The target is the molybdopterin synthase sulfur carrier subunit from unclassified Chloroflexota.

Target sequence: MARVRLPTVLRPLAGGATTIPIQASRLDALPAELRARQPKLAERVLAGDSFSEFVSVFVDGEDVRHLGSEVTLGDATEVTLLPAISGG

Starting nanobody sequence: EVQLVESGGGVVQPGGSLRLSCAASGFTFSERPMYWYRQAAGIERELIAAIHSILGAMYVDSVKGRFTISRDNSENTMYLQMNSLRAEDTGLYYCATEKDLDYLSDDVYWGQGTLVTVSS

Backbone model:
Amino acid sequence: MARVRLPTVLRPLAGGATTIPIQASRLDALPAELRARQPKLAERVLAGDSFSEFVSVFVDGEDVRHLGSEVTLGDATEVTLLPAISGG
Amino acid sequence: EVQLVESGGGVVQPGGSLRLSCAASGFTFSERPMYWYRQAAGIERELIAAIHSILGAMYVDSVKGRFTISRDNSENTMYLQMNSLRAEDTGLYYCATEKDLDYLSDDVYWGQGTLVTVSS
Repeated sequence: MARVRLPTVLRPLAGGATTIPIQASRLDALPAELRARQPKLAERVLAGDSFSEFVSVFVDGEDVRHLGSEVTLGDATEVTLLPAISGG
Repeated sequence: EVQLVESGGGVVQPGGSLRLSCAASGFTFSERPMYWYRQAAGIERELIAAIHSILGAMYVDSVKGRFTISRDNSENTMYLQMNSLRAEDTGLYYCATEKDLDYLSDDVYWGQGTLVTVSS
């Protein structure tokens, strides 16, 4: 089962958890799983059926904008959500 | 160089209110997420609220609806308005912010804390 790692700022929306387990086997299925299992988190990090433009998504350290839409999530996969720091 | 100074703690009866302040210096206040933690005796510090410049305010369930986090970027000050206080809210309250801007570390800068006591 893959997991989503949350930075400190998002942890209140997941009961304080640092990581949450996910059953999605593909990245493009992750938004629907988050809406089902973590509705408070989903409300803040999603825009419609995809992640908000203000949230960067990394799969095992790779920005998903460089990986395409058919990314597979395995049992050792870690997805990291990083909200933008407002510009300096 | 980074400084966080909490104030506003005190003794209050159940059902009462307090407003905590966190004066910040040594970093660009408006750019960083800011946090409130609390620590009851014998328990690890608990993250209870966060404020993010884009995502807004976020709360754990135990304080949602009773506490309001806010910030004043012109004063470099964060606030926690605490209403409907309960005995279990007693503890030392800390403000915090990230040590590293990349979010990848769990390391934060801490204030010294301000004590809140809710007693009848």

The structures and outcomes here all come from computation, not from measurement.

## Mutant 1

Problem: How does Ala57→Tyr/Tyr103→Trp/Asp106→Thr in the binder look for binding?

Solution: Very poor; predicted binding deteriorates sharply. In the parent sequence, Ala57 makes a backbone hydrogen bond to target Arg44, Tyr103 lies on a hydrophobic patch, and Asp106 forms a salt bridge with target Arg11. The mutant has no reliable pose, so added bulk and lost charge are only suspects.

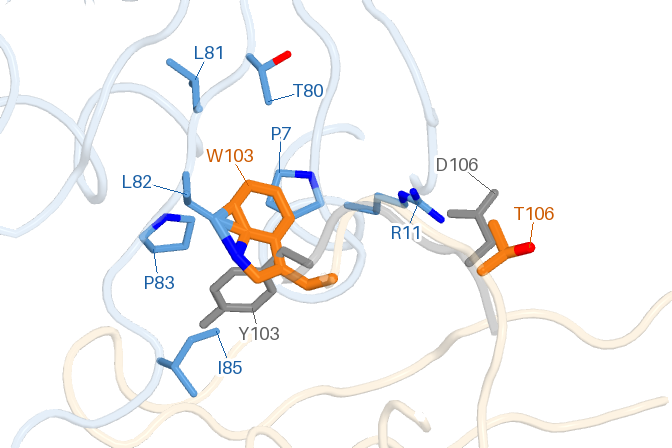
Tyr103→Trp/Asp106→Thr near target Pro7, Arg11 and Leu82, with old side chains gray, new ones orange and target residues blue. In every panel, a dashed line is a polar contact in that particular model; the description keeps to bonds found in a majority of the models.

## Mutant 2

Problem: The Glu31→Lys/Met58→Leu mutant and the parent sequence bind about equally. True or false?

Solution: False; the mutant is predicted to bind worse. Leu58 keeps methionine's contacts with target Val9, Pro12 and Leu13, and Lys31 rests on target Ser86, which glutamate only grazes. However, binder Pro33 loses target Val9 and binder His52 loses target Pro83, suggesting a less snug fit.

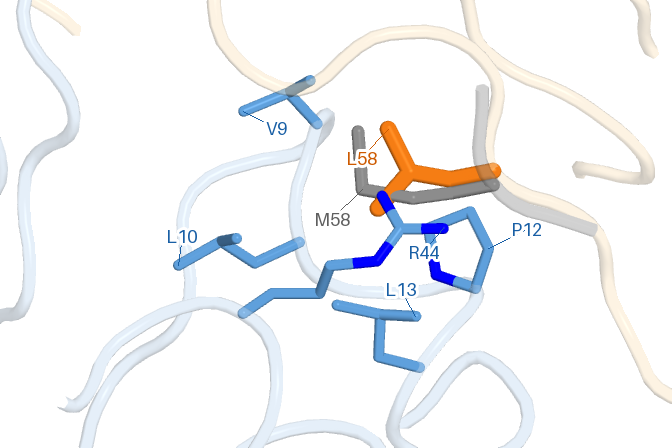
Met58→Leu beside target Val9, Pro12 and Leu13.

## Mutant 3

Problem: Following Ala50→Met/Ser53→His, how does the binder compare with the parent sequence?

Solution: Its modelled binding is far worse. Binder Ala50 originally sits against target Val9, while Ser53 just brushes target Ser86. Methionine may overfill the space that alanine fits, but without a dependable model of the complex, neither swap can be singled out.

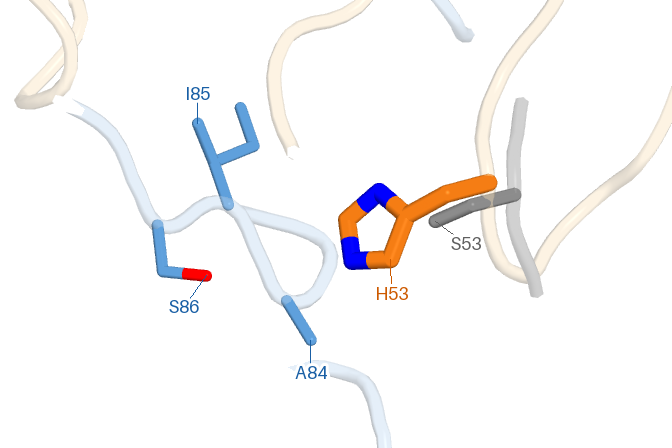
Ser53→His near target Ala84, Ile85 and Ser86.

## Mutant 4

Problem: Tighter or looser binding after Pro33→Val/Met58→Trp?

Solution: Much looser, by prediction. Both original residues touch target Val9, and Met58 also covers target Pro12 and Leu13. A large, rigid indole may not fit where flexible methionine does, although the mutant's placement is too uncertain to confirm this.

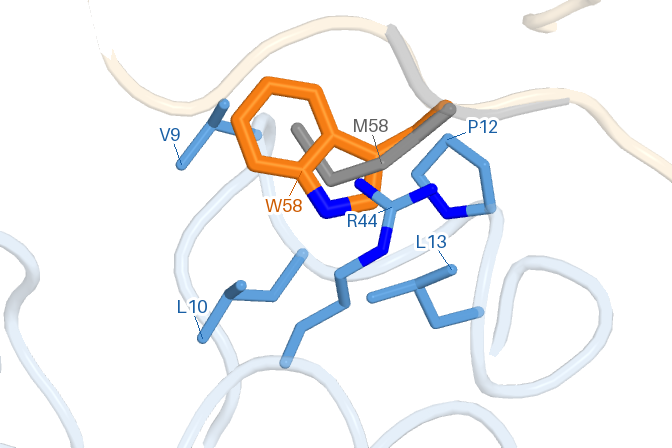
Met58→Trp, laid onto the pose of the parent sequence, near target Val9, Pro12 and Leu13.

## Mutant 5

Problem: Is Pro33→Val/Tyr35→Phe/Tyr59→Asn harmful or helpful?

Solution: Very harmful to predicted binding. Val33 still meets target Val9, and Asn59, like tyrosine, hardly reaches target Pro12. Phe35 stays against target Thr8 and Val9 but, lacking a hydroxyl, loses the hydrogen bond to the Val9 backbone. That is a plausible cause, though the other swaps may contribute.

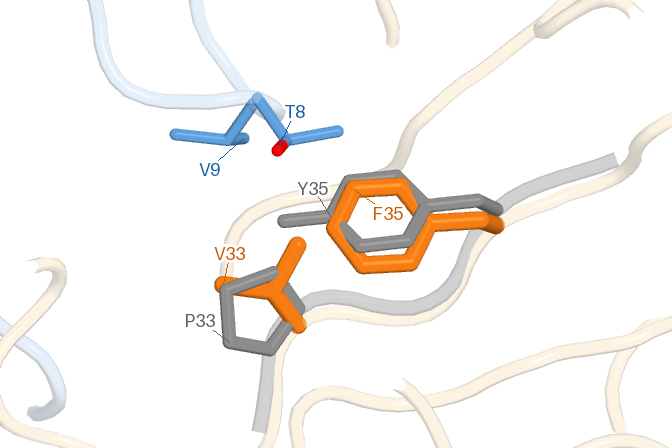
Pro33→Val/Tyr35→Phe beside target Thr8 and Val9.

## Mutant 6

Problem: Is this binder improved by Met58→Ile/Val108→Phe?

Solution: It appears so; predicted binding improves. Ile58 retains target Val9, Pro12 and Leu13, and Phe108 reaches target Thr8, whereas valine has no lasting contact. Binder Ile54 gains target Ala84, while binder Pro33 and Ala50 lose target Val9. The ring's extra surface may help, as may isoleucine's lower flexibility. This mutant becomes the parent sequence.

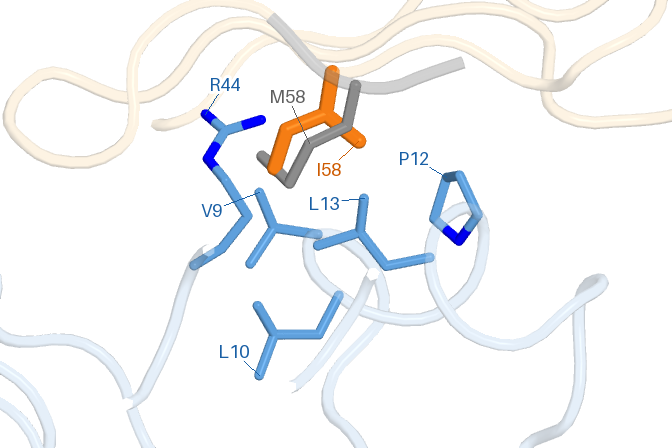
Met58→Ile beside target Val9, Pro12 and Leu13.

## Mutant 7

Problem: How does Tyr59→Phe/Phe108→Leu look for binding?

Solution: Poor; computed binding deteriorates. Binder position 59 still only skims target Pro12. Leu108 gives up most of phenylalanine's contact with target Thr8, although binder Leu47 now touches that residue. The ring's longer reach probably matters, but the swap is not tested alone.

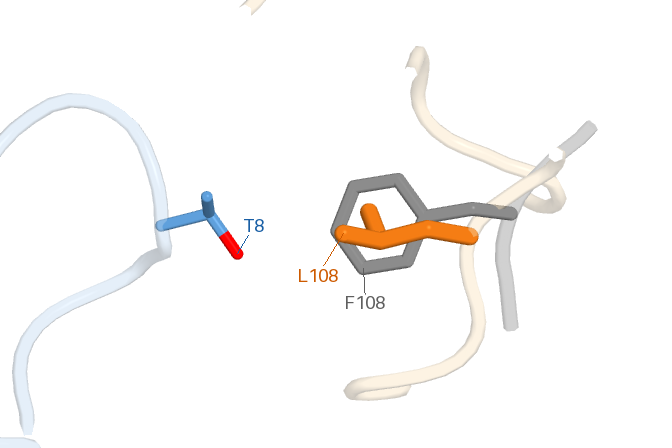
Phe108→Leu beside target Thr8.

## Mutant 8

Problem: The Tyr59→Arg/Leu104→Ile mutant and the parent sequence bind about equally. True or false?

Solution: False; the mutant is expected to bind worse. Arg59 loses tyrosine's faint contact with target Pro12. Leu104 makes a backbone hydrogen bond to target Arg5, which Ile104 merely grazes. Either loss, or the added positive charge, could be responsible.

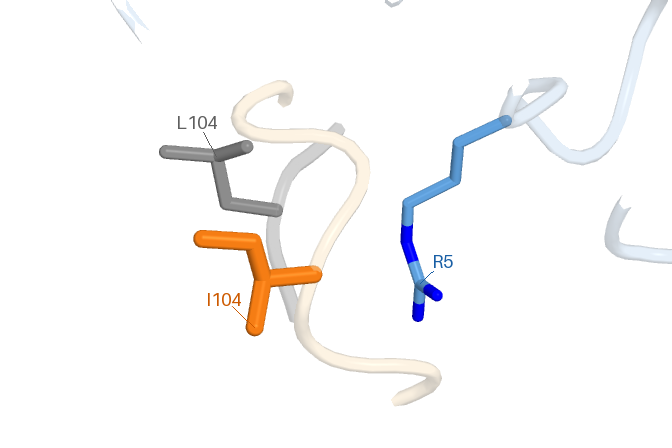
Leu104→Ile beside target Arg5.

## Mutant 9

Problem: Following Ile54→Gly/Leu101→Ile, how does the binder compare with the parent sequence?

Solution: It is predicted to bind better. Gly54 gives up target Ala84, Ser86 and most of Phe54, and Ile101 leaves target Ile85. Meanwhile, binder Pro33 and Ala50 regain target Val9 as His52 loses it, and binder Leu55 gains target Leu10. Small, flexible glycine may let the CDR2 loop settle closer, though its effect is not isolated. Both swaps join the parent sequence.

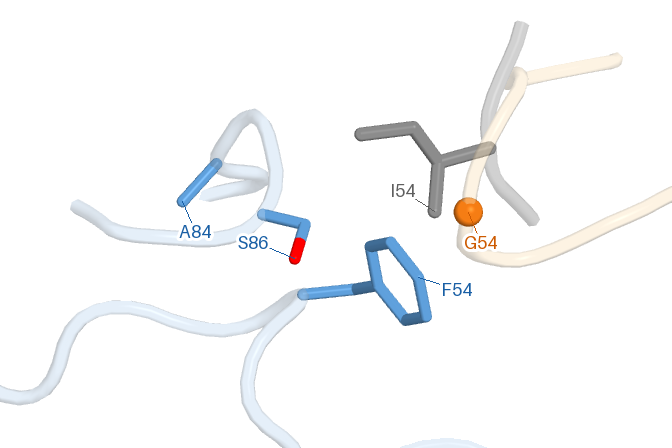
Ile54→Gly near target Phe54, Ala84 and Ser86.

## Mutant 10

Problem: Tighter or looser binding after Glu31→Asp/Ala57→Thr/Leu104→Ile?

Solution: Looser, as modelled. The shorter Asp31 nearly loses target Ile85, while Thr57 keeps the backbone hydrogen bond to target Arg44. Ile104 still touches target Arg5, but trades target Leu82 for Pro7, and its backbone bond moves from Arg5 to target Arg11. These mixed changes identify no single cause.

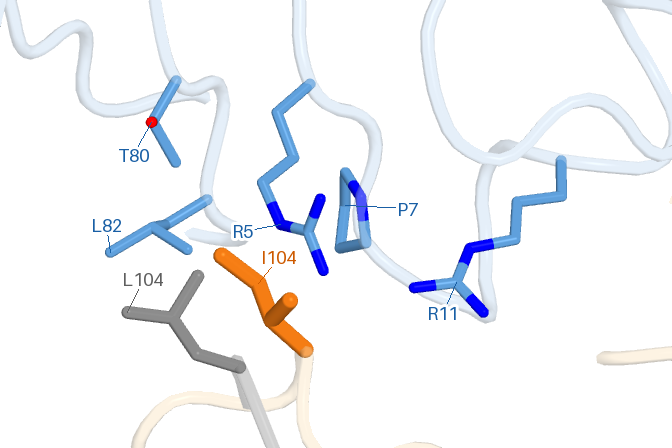
Leu104→Ile near target Arg5, Pro7, Arg11 and Leu82.

## Mutant 11

Problem: Is Ala57→Thr/Leu104→Ile/Ser105→Thr harmful or helpful?

Solution: Harmful, the prediction suggests. Thr57 still bonds to target Arg44, and binder position 105 stays out of steady contact. Ile104 loses target Leu82 and the hydrogen bond to target Arg5, and binder Asp61 loses its salt bridge with target Lys40. These missing polar links may contribute.

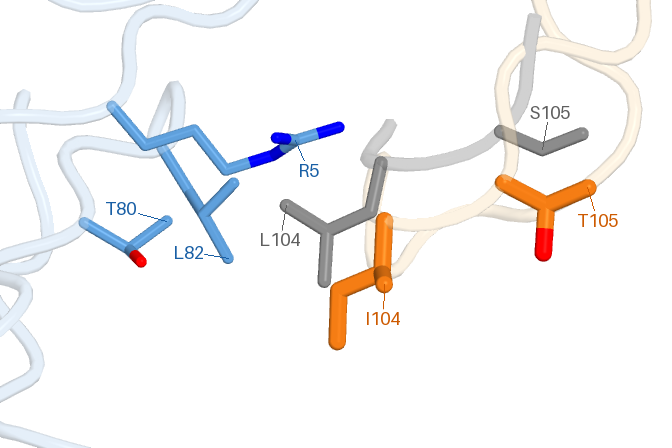
Leu104→Ile/Ser105→Thr near target Arg5, Thr80 and Leu82.

## Mutant 12

Problem: Is this binder improved by Phe29→Ile/Leu104→Ile/Ser105→Thr?

Solution: It appears not; predicted binding is about the same, and the parent sequence stays. Binder positions 29 and 105 have no lasting contact before or after. Ile104 lets go of target Arg5 and Leu82, and binder Leu55 loses target Pro83. That these losses are tolerated casts suspicion on Thr57 in mutant 11.

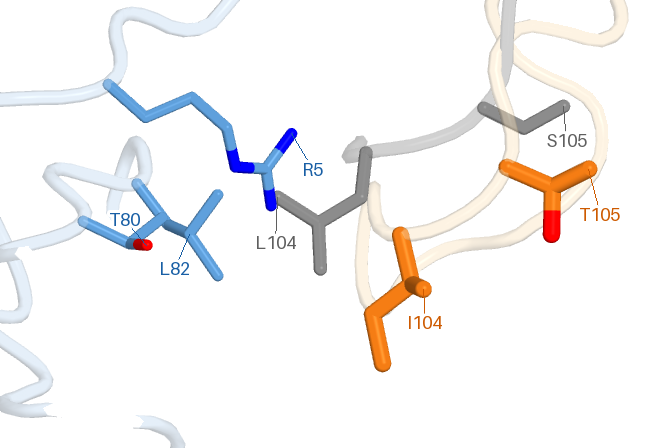
Leu104→Ile/Ser105→Thr with target Arg5, Thr80 and Leu82.

## Mutant 13

Problem: How does Leu55→Phe/Ala57→Thr look for binding?

Solution: Poor; modelled binding weakens. Phe55 keeps leucine's contacts with target Val9, Leu10 and Pro83 and adds target Val55. Both swapped positions retain their backbone hydrogen bonds to target Arg44. The contacts do not explain the decline, though Thr57 is present again.

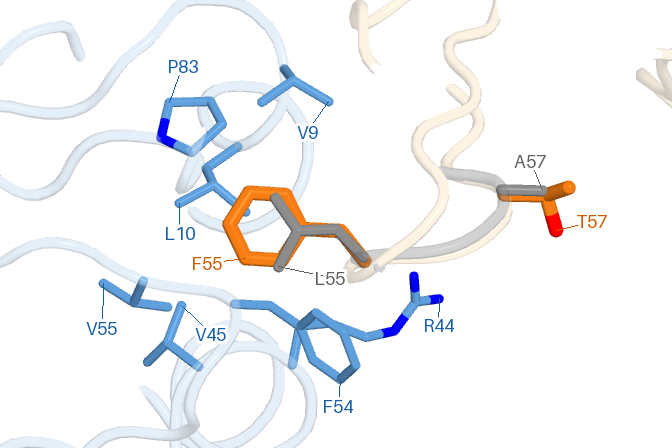
Leu55→Phe/Ala57→Thr near target Val9, Leu10, Arg44, Val55 and Pro83.

## Mutant 14

Problem: The Tyr35→Met/Ala57→Tyr/Asp106→Glu mutant and the parent sequence bind about equally. True or false?

Solution: False; predicted binding is far worse. No trustworthy pose emerges, so explanations are tentative. Met35 cannot supply tyrosine's hydrogen bond to the target Val9 backbone, Tyr57 may crowd target Arg44, and Glu106, though still acidic, may be too long to pair well with target Arg11.

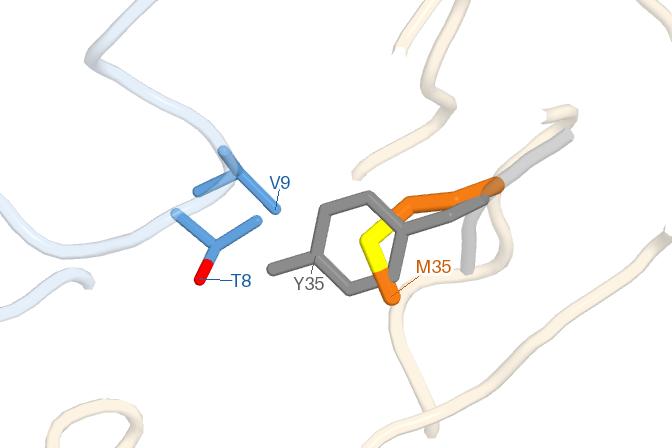
Tyr35→Met beside target Thr8 and Val9.

## Mutant 15

Problem: Following Glu31→Asp/Leu104→Ile, how does the binder compare with the parent sequence?

Solution: It is expected to bind comparably, and neither swap is kept. Asp31 holds on to target Ile85. Ile104 touches target Arg5 but loses the hydrogen bond and target Leu82, while binder Leu55 loses target Val9. Mutant 10 differs only by Ala57→Thr, which isolates that swap as unfavorable there. Perhaps a branched side chain fits badly where the backbone approaches target Arg44.

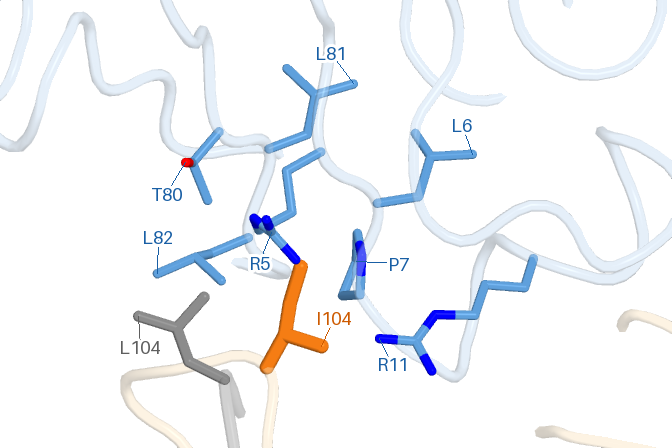
Leu104→Ile near target Arg5, Pro7 and Leu82.

## Mutant 16

Problem: Tighter or looser binding after Ala57→Thr/Leu104→Phe?

Solution: Looser, as computed. Phe104 rests on target Arg5 without leucine's backbone hydrogen bond or its contact with target Leu82, and binder Tyr103 loses target Pro83. Thr57 still bonds to target Arg44, but it could account for the decline by itself, so phenylalanine's effect remains unclear.

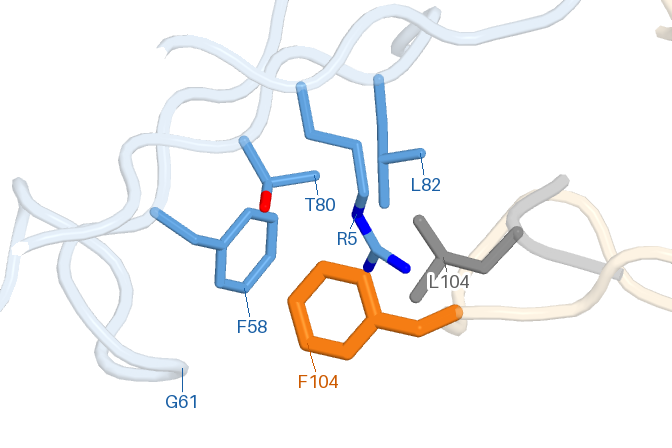
Leu104→Phe near target Arg5, Thr80 and Leu82.

## Mutant 17

Problem: Is Gly54→Ile/Ile58→Gln/Leu104→Ile harmful or helpful?

Solution: Very harmful, according to the prediction. Ile54 recovers target Phe54 and Ser86, and Ile104 retains only target Leu82. Gln58 keeps target Pro12 and Leu13, but it and binder Leu55 lose target Val9, which binder His52 regains. Binder Ala57 also loses its bond to target Arg44. A polar amide probably suits this hydrophobic patch poorly, though reversing the glycine swap may hurt too.

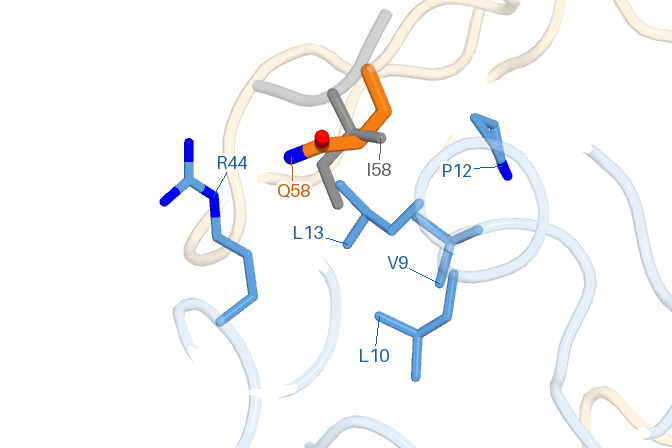
Ile58→Gln beside target Val9, Pro12, Leu13 and Arg44.

## Mutant 18

Problem: Is this binder improved by Phe29→Ile/Asp100→Asn/Leu104→Ile?

Solution: It appears so; predicted binding improves, and all three swaps are kept. Ile104 gives up the backbone hydrogen bond and target Leu82 to lie across target Arg5, Leu6, Pro7 and Thr80. Binder Asp61 loses target Lys40, and binder Tyr103 loses target Pro83. Positions 29 and 100 make no steady contact before or after. Mutant 12 shares Ile29 and Ile104 without a gain, so Asn100, or keeping Ser105, may help shape the CDR3 loop.

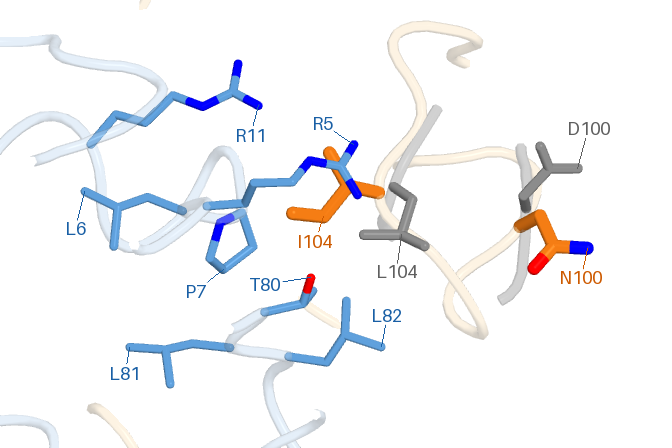
Asp100→Asn/Leu104→Ile with target Arg5, Leu6, Pro7 and Thr80.

## What the target wants

Mutant 18 is the best design overall, with a confidently modelled interface and far better predicted binding than the start. It carries Phe29→Ile/Ile54→Gly/Met58→Ile/Asp100→Asn/Leu101→Ile/Leu104→Ile/Val108→Phe.

Final sequence: EVQLVESGGGVVQPGGSLRLSCAASGFTISERPMYWYRQAAGIERELIAAIHSGLGAIYVDSVKGRFTISRDNSENTMYLQMNSLRAEDTGLYYCATEKNIDYISDDFYWGQGTLVTVSS

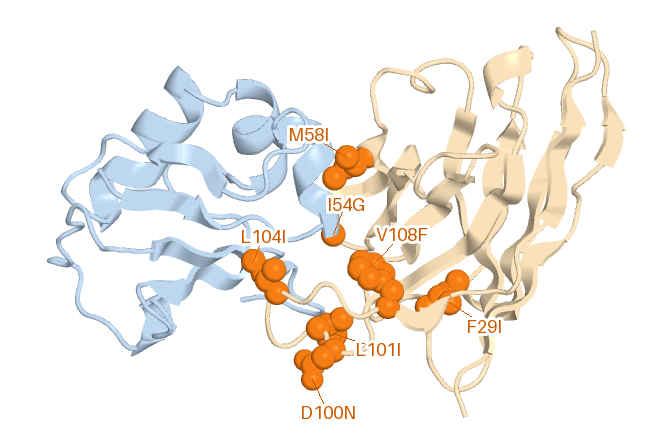
The final complex, with the target pale blue, the binder pale orange and side chains that differ from the start as orange spheres.

The predictions favor close, largely hydrophobic cover over the target's helical stretch from Thr8 to Leu13. Binder Pro33, Tyr35, Ala50, Leu55 and Ile58 surround target Val9, while binder Leu47, Ile58 and Val60 meet target Pro12. A medium-sized hydrophobic side chain seems to suit binder position 58, and an aromatic ring at 108 reaches target Thr8.

The favored designs also keep their polar anchors: binder Tyr35 and His52 bond to the backbone of target Val9 and Ala84 respectively, binder Leu55 and Ala57 make backbone bonds to target Arg44, and binder Asp106 pairs with target Arg11. Small residues appear to suit CDR2, with alanine at 57 and probably glycine at 54. Binder Ile104 can lie along target Arg5 to Pro7, but its fit varies with the accompanying swaps.

The predictions argue most directly against threonine at binder position 57. On the evidence of combined swaps only, they also disfavor bulk at 50 or 57, tryptophan or glutamine at 58, and replacing Pro33, Tyr35 or Asp106.